Scientist: The target is shikimate kinase: METLAAAARNIVLIGMPGSGKSTIGALLARELAMPFIDTDLVLETREGRPLQQILDERGVTAFLALEESLLLSLNLAGHVVSTGGSAVYSPRAMGHLGKRGVVVFLDASLPVLRKRILNMGNRGIVLAPGRTLDDLYAERKPLYERYADLRISCDQDGPQKVLRKLLQELEIWSGPSKTA

The starting nanobody, numbered sequentially rather than by an antibody scheme, is: QVQLQESGGGLVQAGGSLRLSCAASGRTDSINHSGWFRKAPGKEREFVAAIELKDDKPYYADSVKGRFAFSRDNAKNTVYLQMNSLKPEDTAVYYCVALAVYDDDSDEEDVYLYWGQGTQVTVSS

Backbone model:
């Protein structure tokens, strides 16, 4: 873990809404003594409104453009970054984030996501009219898999177990292949 | 680097009022936006209020609109959240945030979100 911080590499968490990106990201950042940023909260702070209200007022296309613009404006080193679930729709943003970081997919199954999303308040979920969570999951999962350097299953584990799995995988990822 | 310190939380009866404060120190001239988020047990962190400091125009989540008021004291680098007509549903840890933007010599912008440690607000029924 010291190797990632010493190289000023970011740890970028991607995954569906409800996958635990912000919770796991904050725990990981504390464990690694790295700064933490949640890009959804940055966007809400800058726009002065919840993500769902941005989506309702401006529509999906404008929302995705706002998110892309924010992500491209970030010049971070050695941060844990929690992204919005729709970040993977922007190849430019994903390329930018991955340039100095390891991209980690927090993979939660659809039944788990349904249960967690029932408890989500005013978080924005990017949905076209007539689309469901199932549609979104099917559409986005290949994108998360495409961009991820690491995949962590989150289904039956509490946050501390997920954190331990993530720390173990990051140690493996940053090991001997980084001495070159 | 911006440090934020919240204060003003506590226990209050439903219908009562509290005033939260958030004092900023460090590179406070880089702060473009200030805001408040809250986290209740078993719930996701939710947006409460924010202000773009340049325009001095606050914005509020629908759940608090009309009850909460954002204000600031630029001389003290402090923002406030006046919370009136408090309900048990407002019980949470309240976090102050500051969004800082740094322009470097290369015309790139660096964006940072700074957090306070949180202050507990408990509204009893």

Colleague: Every structure and binding outcome here is predicted, and none is measured.

Scientist: Round one changes the binder's Ala50 to Asp, Glu108 to Tyr and Glu109 to Asn. What happens?

Colleague: Ala50, in CDR2, grazes target Thr45 and Gly48. In CDR3, Glu108 brushes target Asn75, and Glu109 makes a backbone hydrogen bond to it. The result is a predicted loss. No reliable binding pose emerges, and no single mutation can be blamed.

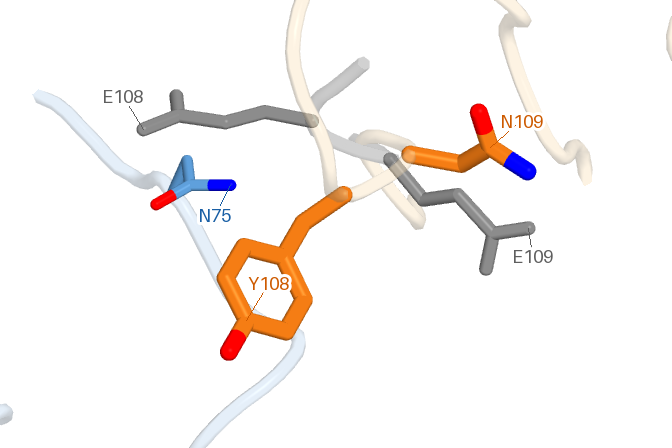
Glu108 to Tyr and Glu109 to Asn are overlaid on the earlier pose near target Asn75, with old side chains gray, new ones orange and target residues blue. The close-ups each come from a single predicted structure, whose polar contacts are dashed; a bond that most other predictions lack is treated as absent in the text.

Scientist: What about Ala50 to Gln, Glu109 to Asn and Val111 to Trp?

Colleague: Ala50 and Glu109 have those same contacts, and CDR3's Val111 rests against target Leu74. This variant is predicted to bind worse. Its placement is uncertain, leaving the cause open, and the starting design remains the running best.

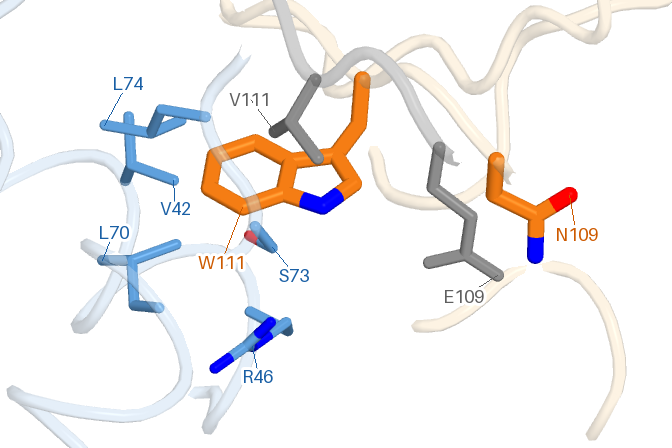
Val111 to Trp and Glu109 to Asn are overlaid on the earlier pose near target Val42, Arg46 and Leu74.

Scientist: And Tyr59 to His alone?

Colleague: Tyr59, in CDR2, lies against target Gly48. The mutation brings a large predicted gain and becomes the running best. His59 still meets Gly48, while binder Ala50 and Leu99 now pack against target Thr45, and Glu109 loses its hydrogen bond. The smaller ring may let the binder settle closer to Thr45, though its own contact doesn't explain the gain.

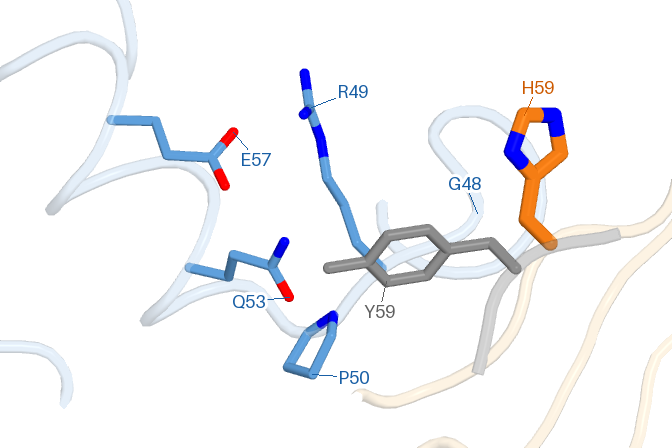
Tyr59 to His is shown with target Gly48, Arg49 and Pro50.

Scientist: From there, how do His33 to Asp, Val111 to Phe and Tyr112 to Thr fare?

Colleague: His33, in CDR1, contacts target Thr45 and Arg46, while CDR3's Val111 and Tyr112 meet target Leu74 and His79, respectively. The variant is expected to be a much weaker binder. Without a dependable pose, the three effects can't be separated.

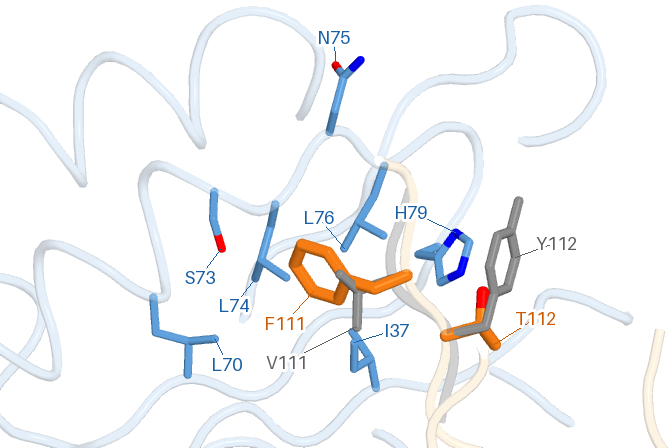
Val111 to Phe and Tyr112 to Thr are overlaid on the earlier pose near target Leu74 and His79.

Scientist: What follows from Ala50 to Leu, Asp110 to Trp and Tyr112 to Leu?

Colleague: Ala50 sits against target Thr45, CDR3's Asp110 skims target Asn75 and Leu76, and Tyr112 leans on His79. It is a large predicted loss, with no convincing placement. Added bulk at 50 or 110 might be hard to accommodate.

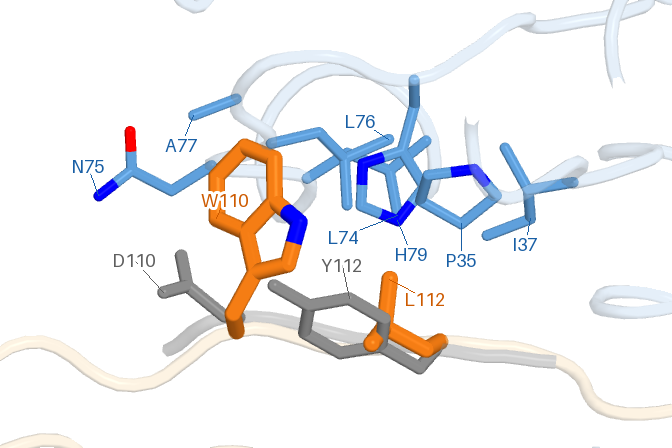
Asp110 to Trp and Tyr112 to Leu are overlaid on the earlier pose near target Asn75, Leu76 and His79.

Scientist: Suppose the only mutation is Ala50 to Asp.

Colleague: That replaces the methyl group against target Thr45, and the design is predicted to bind much worse. No trustworthy pose remains. The spot probably has little room, and a carboxylate would be costly to bury, especially near target Glu44.

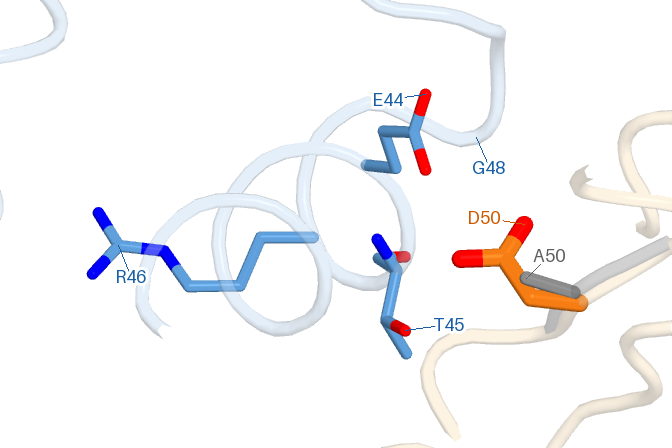
Ala50 to Asp is overlaid on the earlier pose near target Glu44, Thr45 and Gly48.

Scientist: How about His33 to Tyr, Ser34 to Leu and Val111 to Trp?

Colleague: In CDR1, His33 touches target Thr45 and Arg46, and Ser34 just reaches Thr45. Val111 contacts target Leu74. A large predicted loss follows, and the binder can't be placed reliably. All three side chains grow, so crowding is plausible.

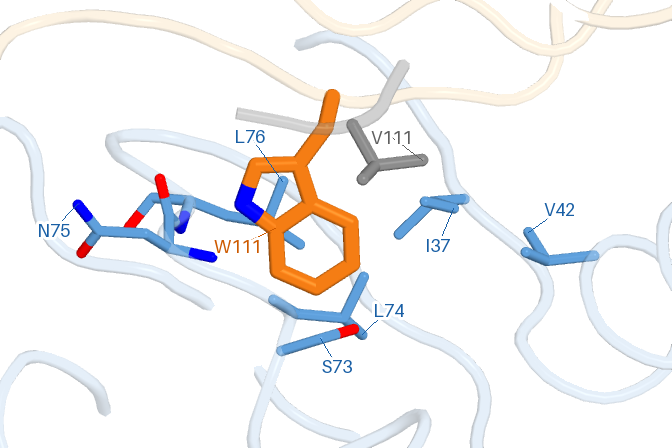
Val111 to Trp is overlaid on the earlier pose near target Ile37, Val42 and Leu74.

Scientist: What does Leu113 to Met do?

Colleague: Leu113, in CDR3, sits on a hydrophobic patch formed by target Ile37, Leu41 and Val42. With Met, the design is expected to be a much stronger binder and becomes the running best. Met113 keeps those contacts and adds target Phe36 and Asp38. Its longer, unbranched side chain probably follows the surface more closely while staying nonpolar.

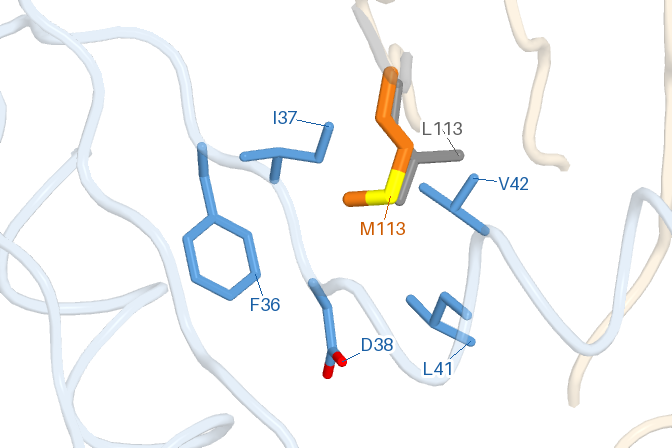
Leu113 to Met is shown with target Phe36, Ile37, Asp38, Leu41 and Val42.

Scientist: With His59 and Met113 in place, what about Glu109 to Pro?

Colleague: Glu109 now only brushes target Ser73, Leu74 and Asn75. The mutation gives a predicted loss. Pro109 has no lasting target contact, and the binder's framework Arg45 loses a hydrogen bond to target Ser22. Proline restricts the backbone, which, with these neighbors, may shift how the binder sits.

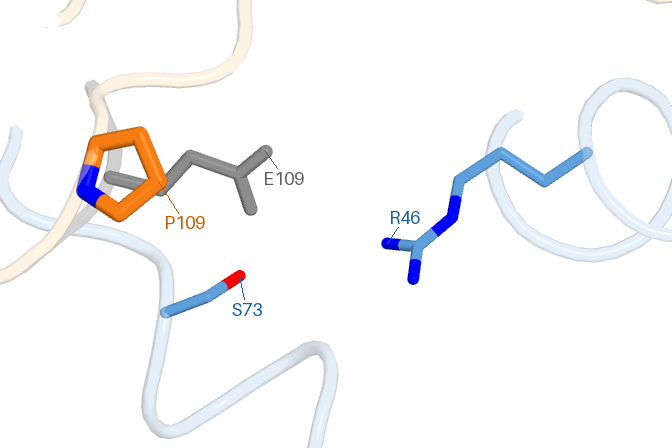
Glu109 to Pro is shown with target Arg46 and Ser73.

Scientist: And Ala50 to Phe, Glu109 to Arg and Val111 to Gly?

Colleague: Ala50 meets target Thr45, and Glu109 has those same light contacts. Val111 grazes target Ile37, Val42, Arg46, Leu74 and Leu76. The combination is predicted to bind far worse and has no well-defined pose. Crowding at 50 or a looser loop from glycine could contribute.

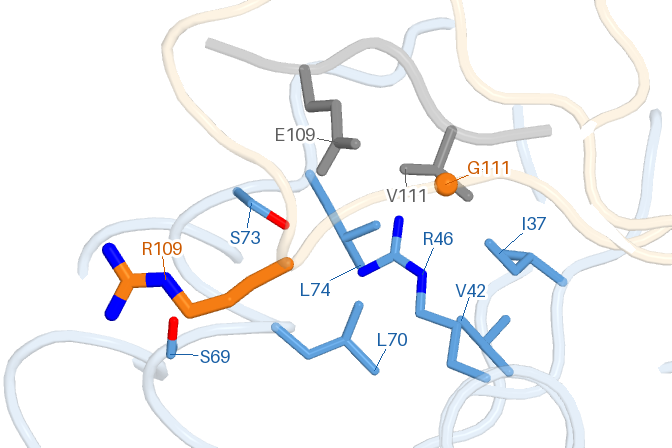
Glu109 to Arg and Val111 to Gly are overlaid on the earlier pose near target Arg46, Ser73 and Leu74.

Scientist: The next round combines Glu109 to Pro, Asp110 to Thr and Tyr112 to Asp. How does it fare?

Colleague: Beforehand, Glu109 skims target Ser73 through Asn75, Asp110 rests on Asn75, and Tyr112 on His79. This is a predicted gain, and all three enter the running best. Pro109 makes a backbone hydrogen bond to Asn75. Thr110 hydrogen-bonds to the backbone of Ser73 and Asn75 and lies against Asn75 and Leu76. Asp112 contacts Leu76 and hydrogen-bonds to His79, although Met113 loses target Phe36. The polar bonds probably secure CDR3 along this target loop. Since proline alone was unfavorable, its effect may depend on its neighbors, or they may outweigh it.

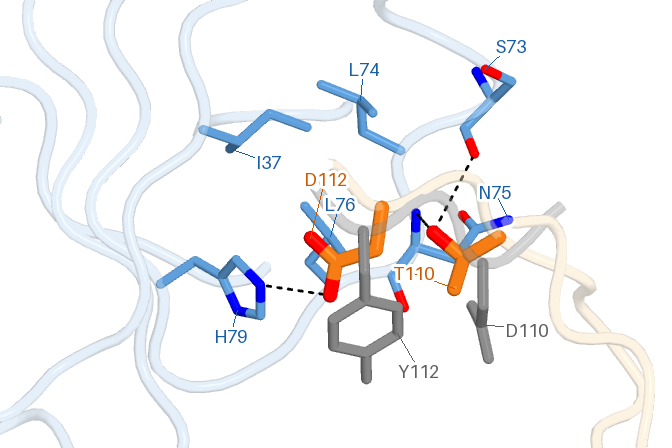
Asp110 to Thr and Tyr112 to Asp are shown with target Ser73, Asn75, Leu76 and His79.

Scientist: What comes of His33 to Arg, His59 to Tyr and Asp112 to Glu?

Colleague: His33 touches target Arg46, His59 meets Gly48, and Asp112 holds Leu76 and His79. The variant is expected to be a far weaker binder. Arg33 packs against target Thr45 and Arg46 and hydrogen-bonds to their backbone, Tyr59 keeps Gly48, and Glu112 keeps His79 but loses Leu76. Binder Ala50 leaves Thr45, and Leu99 trades target Val42 for Arg46. Undoing the favorable His59 mutation may account for much of the loss, despite the new hydrogen bonds.

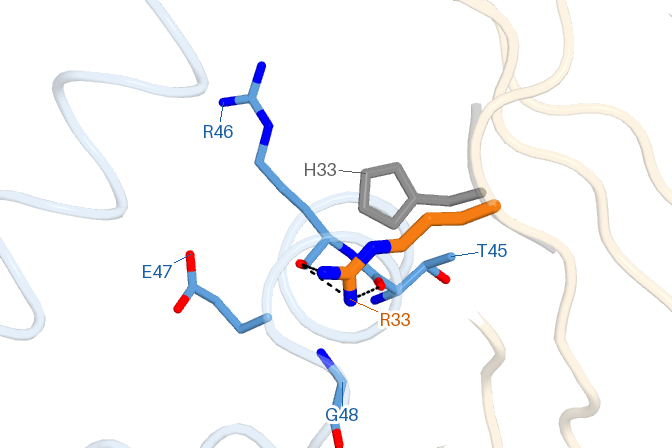
His33 to Arg is shown with target Thr45 and Arg46.

Scientist: And Asp112 to Glu by itself?

Colleague: Asp112 lies against target Leu76 and His79, hydrogen-bonding to the latter. The Glu version is predicted to bind worse. It keeps the His79 bond but loses Leu76. Binder Thr110 lets go of target Asn75, and binder Arg45 of target Leu41, though Val111 gains target Leu74. The charge is unchanged, so the extra methylene probably displaces the loop.

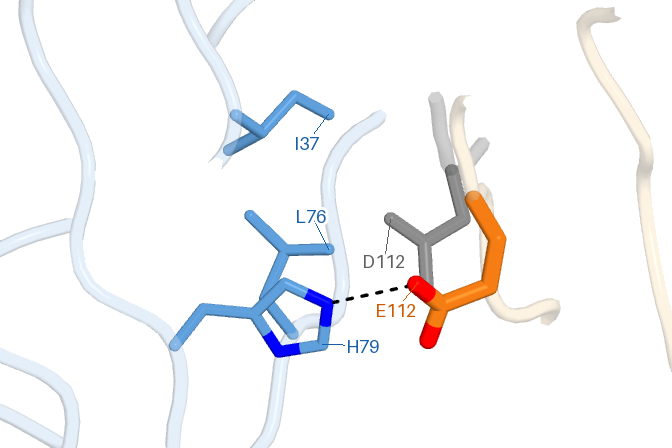
Asp112 to Glu is shown with target Ile37, Leu76 and His79.

Scientist: What about Leu99 to Met, Glu108 to Asp and Pro109 to Lys?

Colleague: All are in CDR3. Leu99 covers target Val42 and Thr45, Glu108 rests on target Asn75, and Pro109 has its backbone bond there. The predicted loss is large, and there is no reliable pose to explain it.

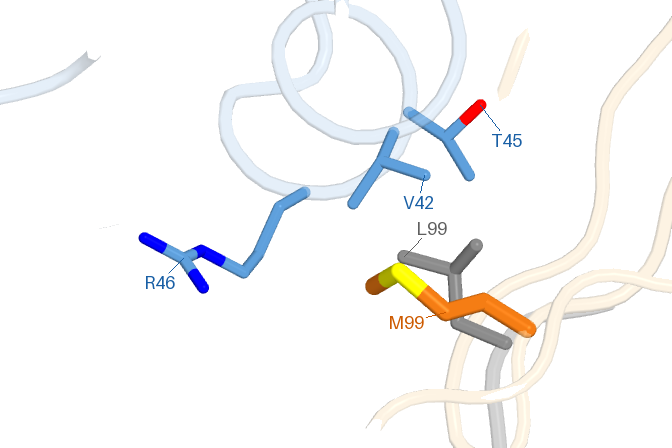
Leu99 to Met is overlaid on the earlier pose near target Val42, Thr45 and Arg46.

Scientist: How do Leu99 to Ile, Asp112 to Asn and Met113 to Val compare with the running best?

Colleague: Leu99 contacts target Val42 and Thr45, Asp112 holds Leu76 and His79, and Met113 covers Ile37, Leu41 and Val42. This design is predicted to bind much worse. Ile99 adds target Arg46 and Val111 gains Leu74, but Asn112 only grazes Leu76, and Val113 no longer reaches Leu41. Binder Glu108 loses its packing against Asn75, and Pro109 and Thr110 their hydrogen bonds to it. Shorter reach at 113 and a lost anchor at 112 may both matter.

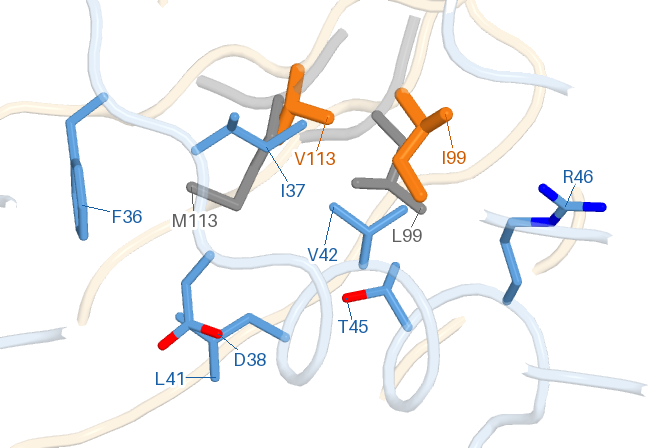
Met113 to Val and Leu99 to Ile are shown with target Ile37, Leu41, Val42, Thr45 and Arg46.

Scientist: Which design is best overall?

Colleague: The one from round eleven, carrying Tyr59 to His, Glu109 to Pro, Asp110 to Thr, Tyr112 to Asp and Leu113 to Met. Its interface is confidently modelled, and it is expected to be a much stronger binder than the start.

Its sequence is: QVQLQESGGGLVQAGGSLRLSCAASGRTDSINHSGWFRKAPGKEREFVAAIELKDDKPHYADSVKGRFAFSRDNAKNTVYLQMNSLKPEDTAVYYCVALAVYDDDSDEPTVDMYWGQGTQVTVSS

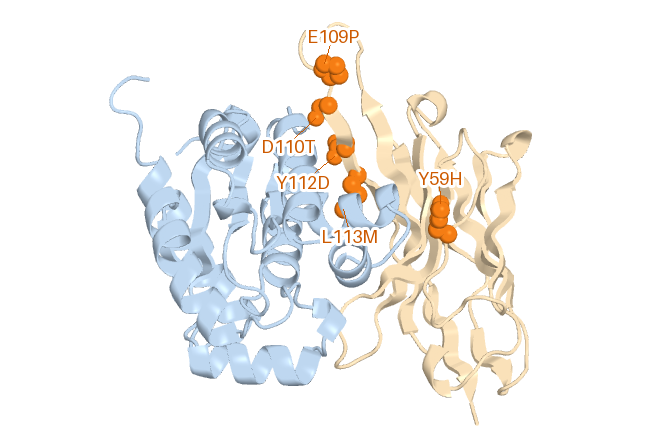
The final complex is shown with the target pale blue, the binder pale orange and side chains that differ from the start as orange spheres.

Scientist: So what does this target want from a binder?

Colleague: The predictions favor nonpolar cover around target Ile37, Leu41 and Val42, supplied by binder Phe37, Leu99, Trp115 and a long, flexible Met113. Near target Thr45 and Gly48, where binder Phe47 also packs, they favor a small Ala50 and His over Tyr at 59. Along target Ser73 to His79, they favor compact hydrogen-bonding partners, with Pro109, Thr110 and Asp112 supported as a set. Binder Glu44 also forms a salt bridge with target Arg123, though no round tests it.

They argue against Asp at 50, lengthening Asp112 to Glu, and introducing Pro109 alone. Other large residues at 50, and replacements for His33, Leu99 or Val111, appear only in losing combinations, so those cautions are less certain.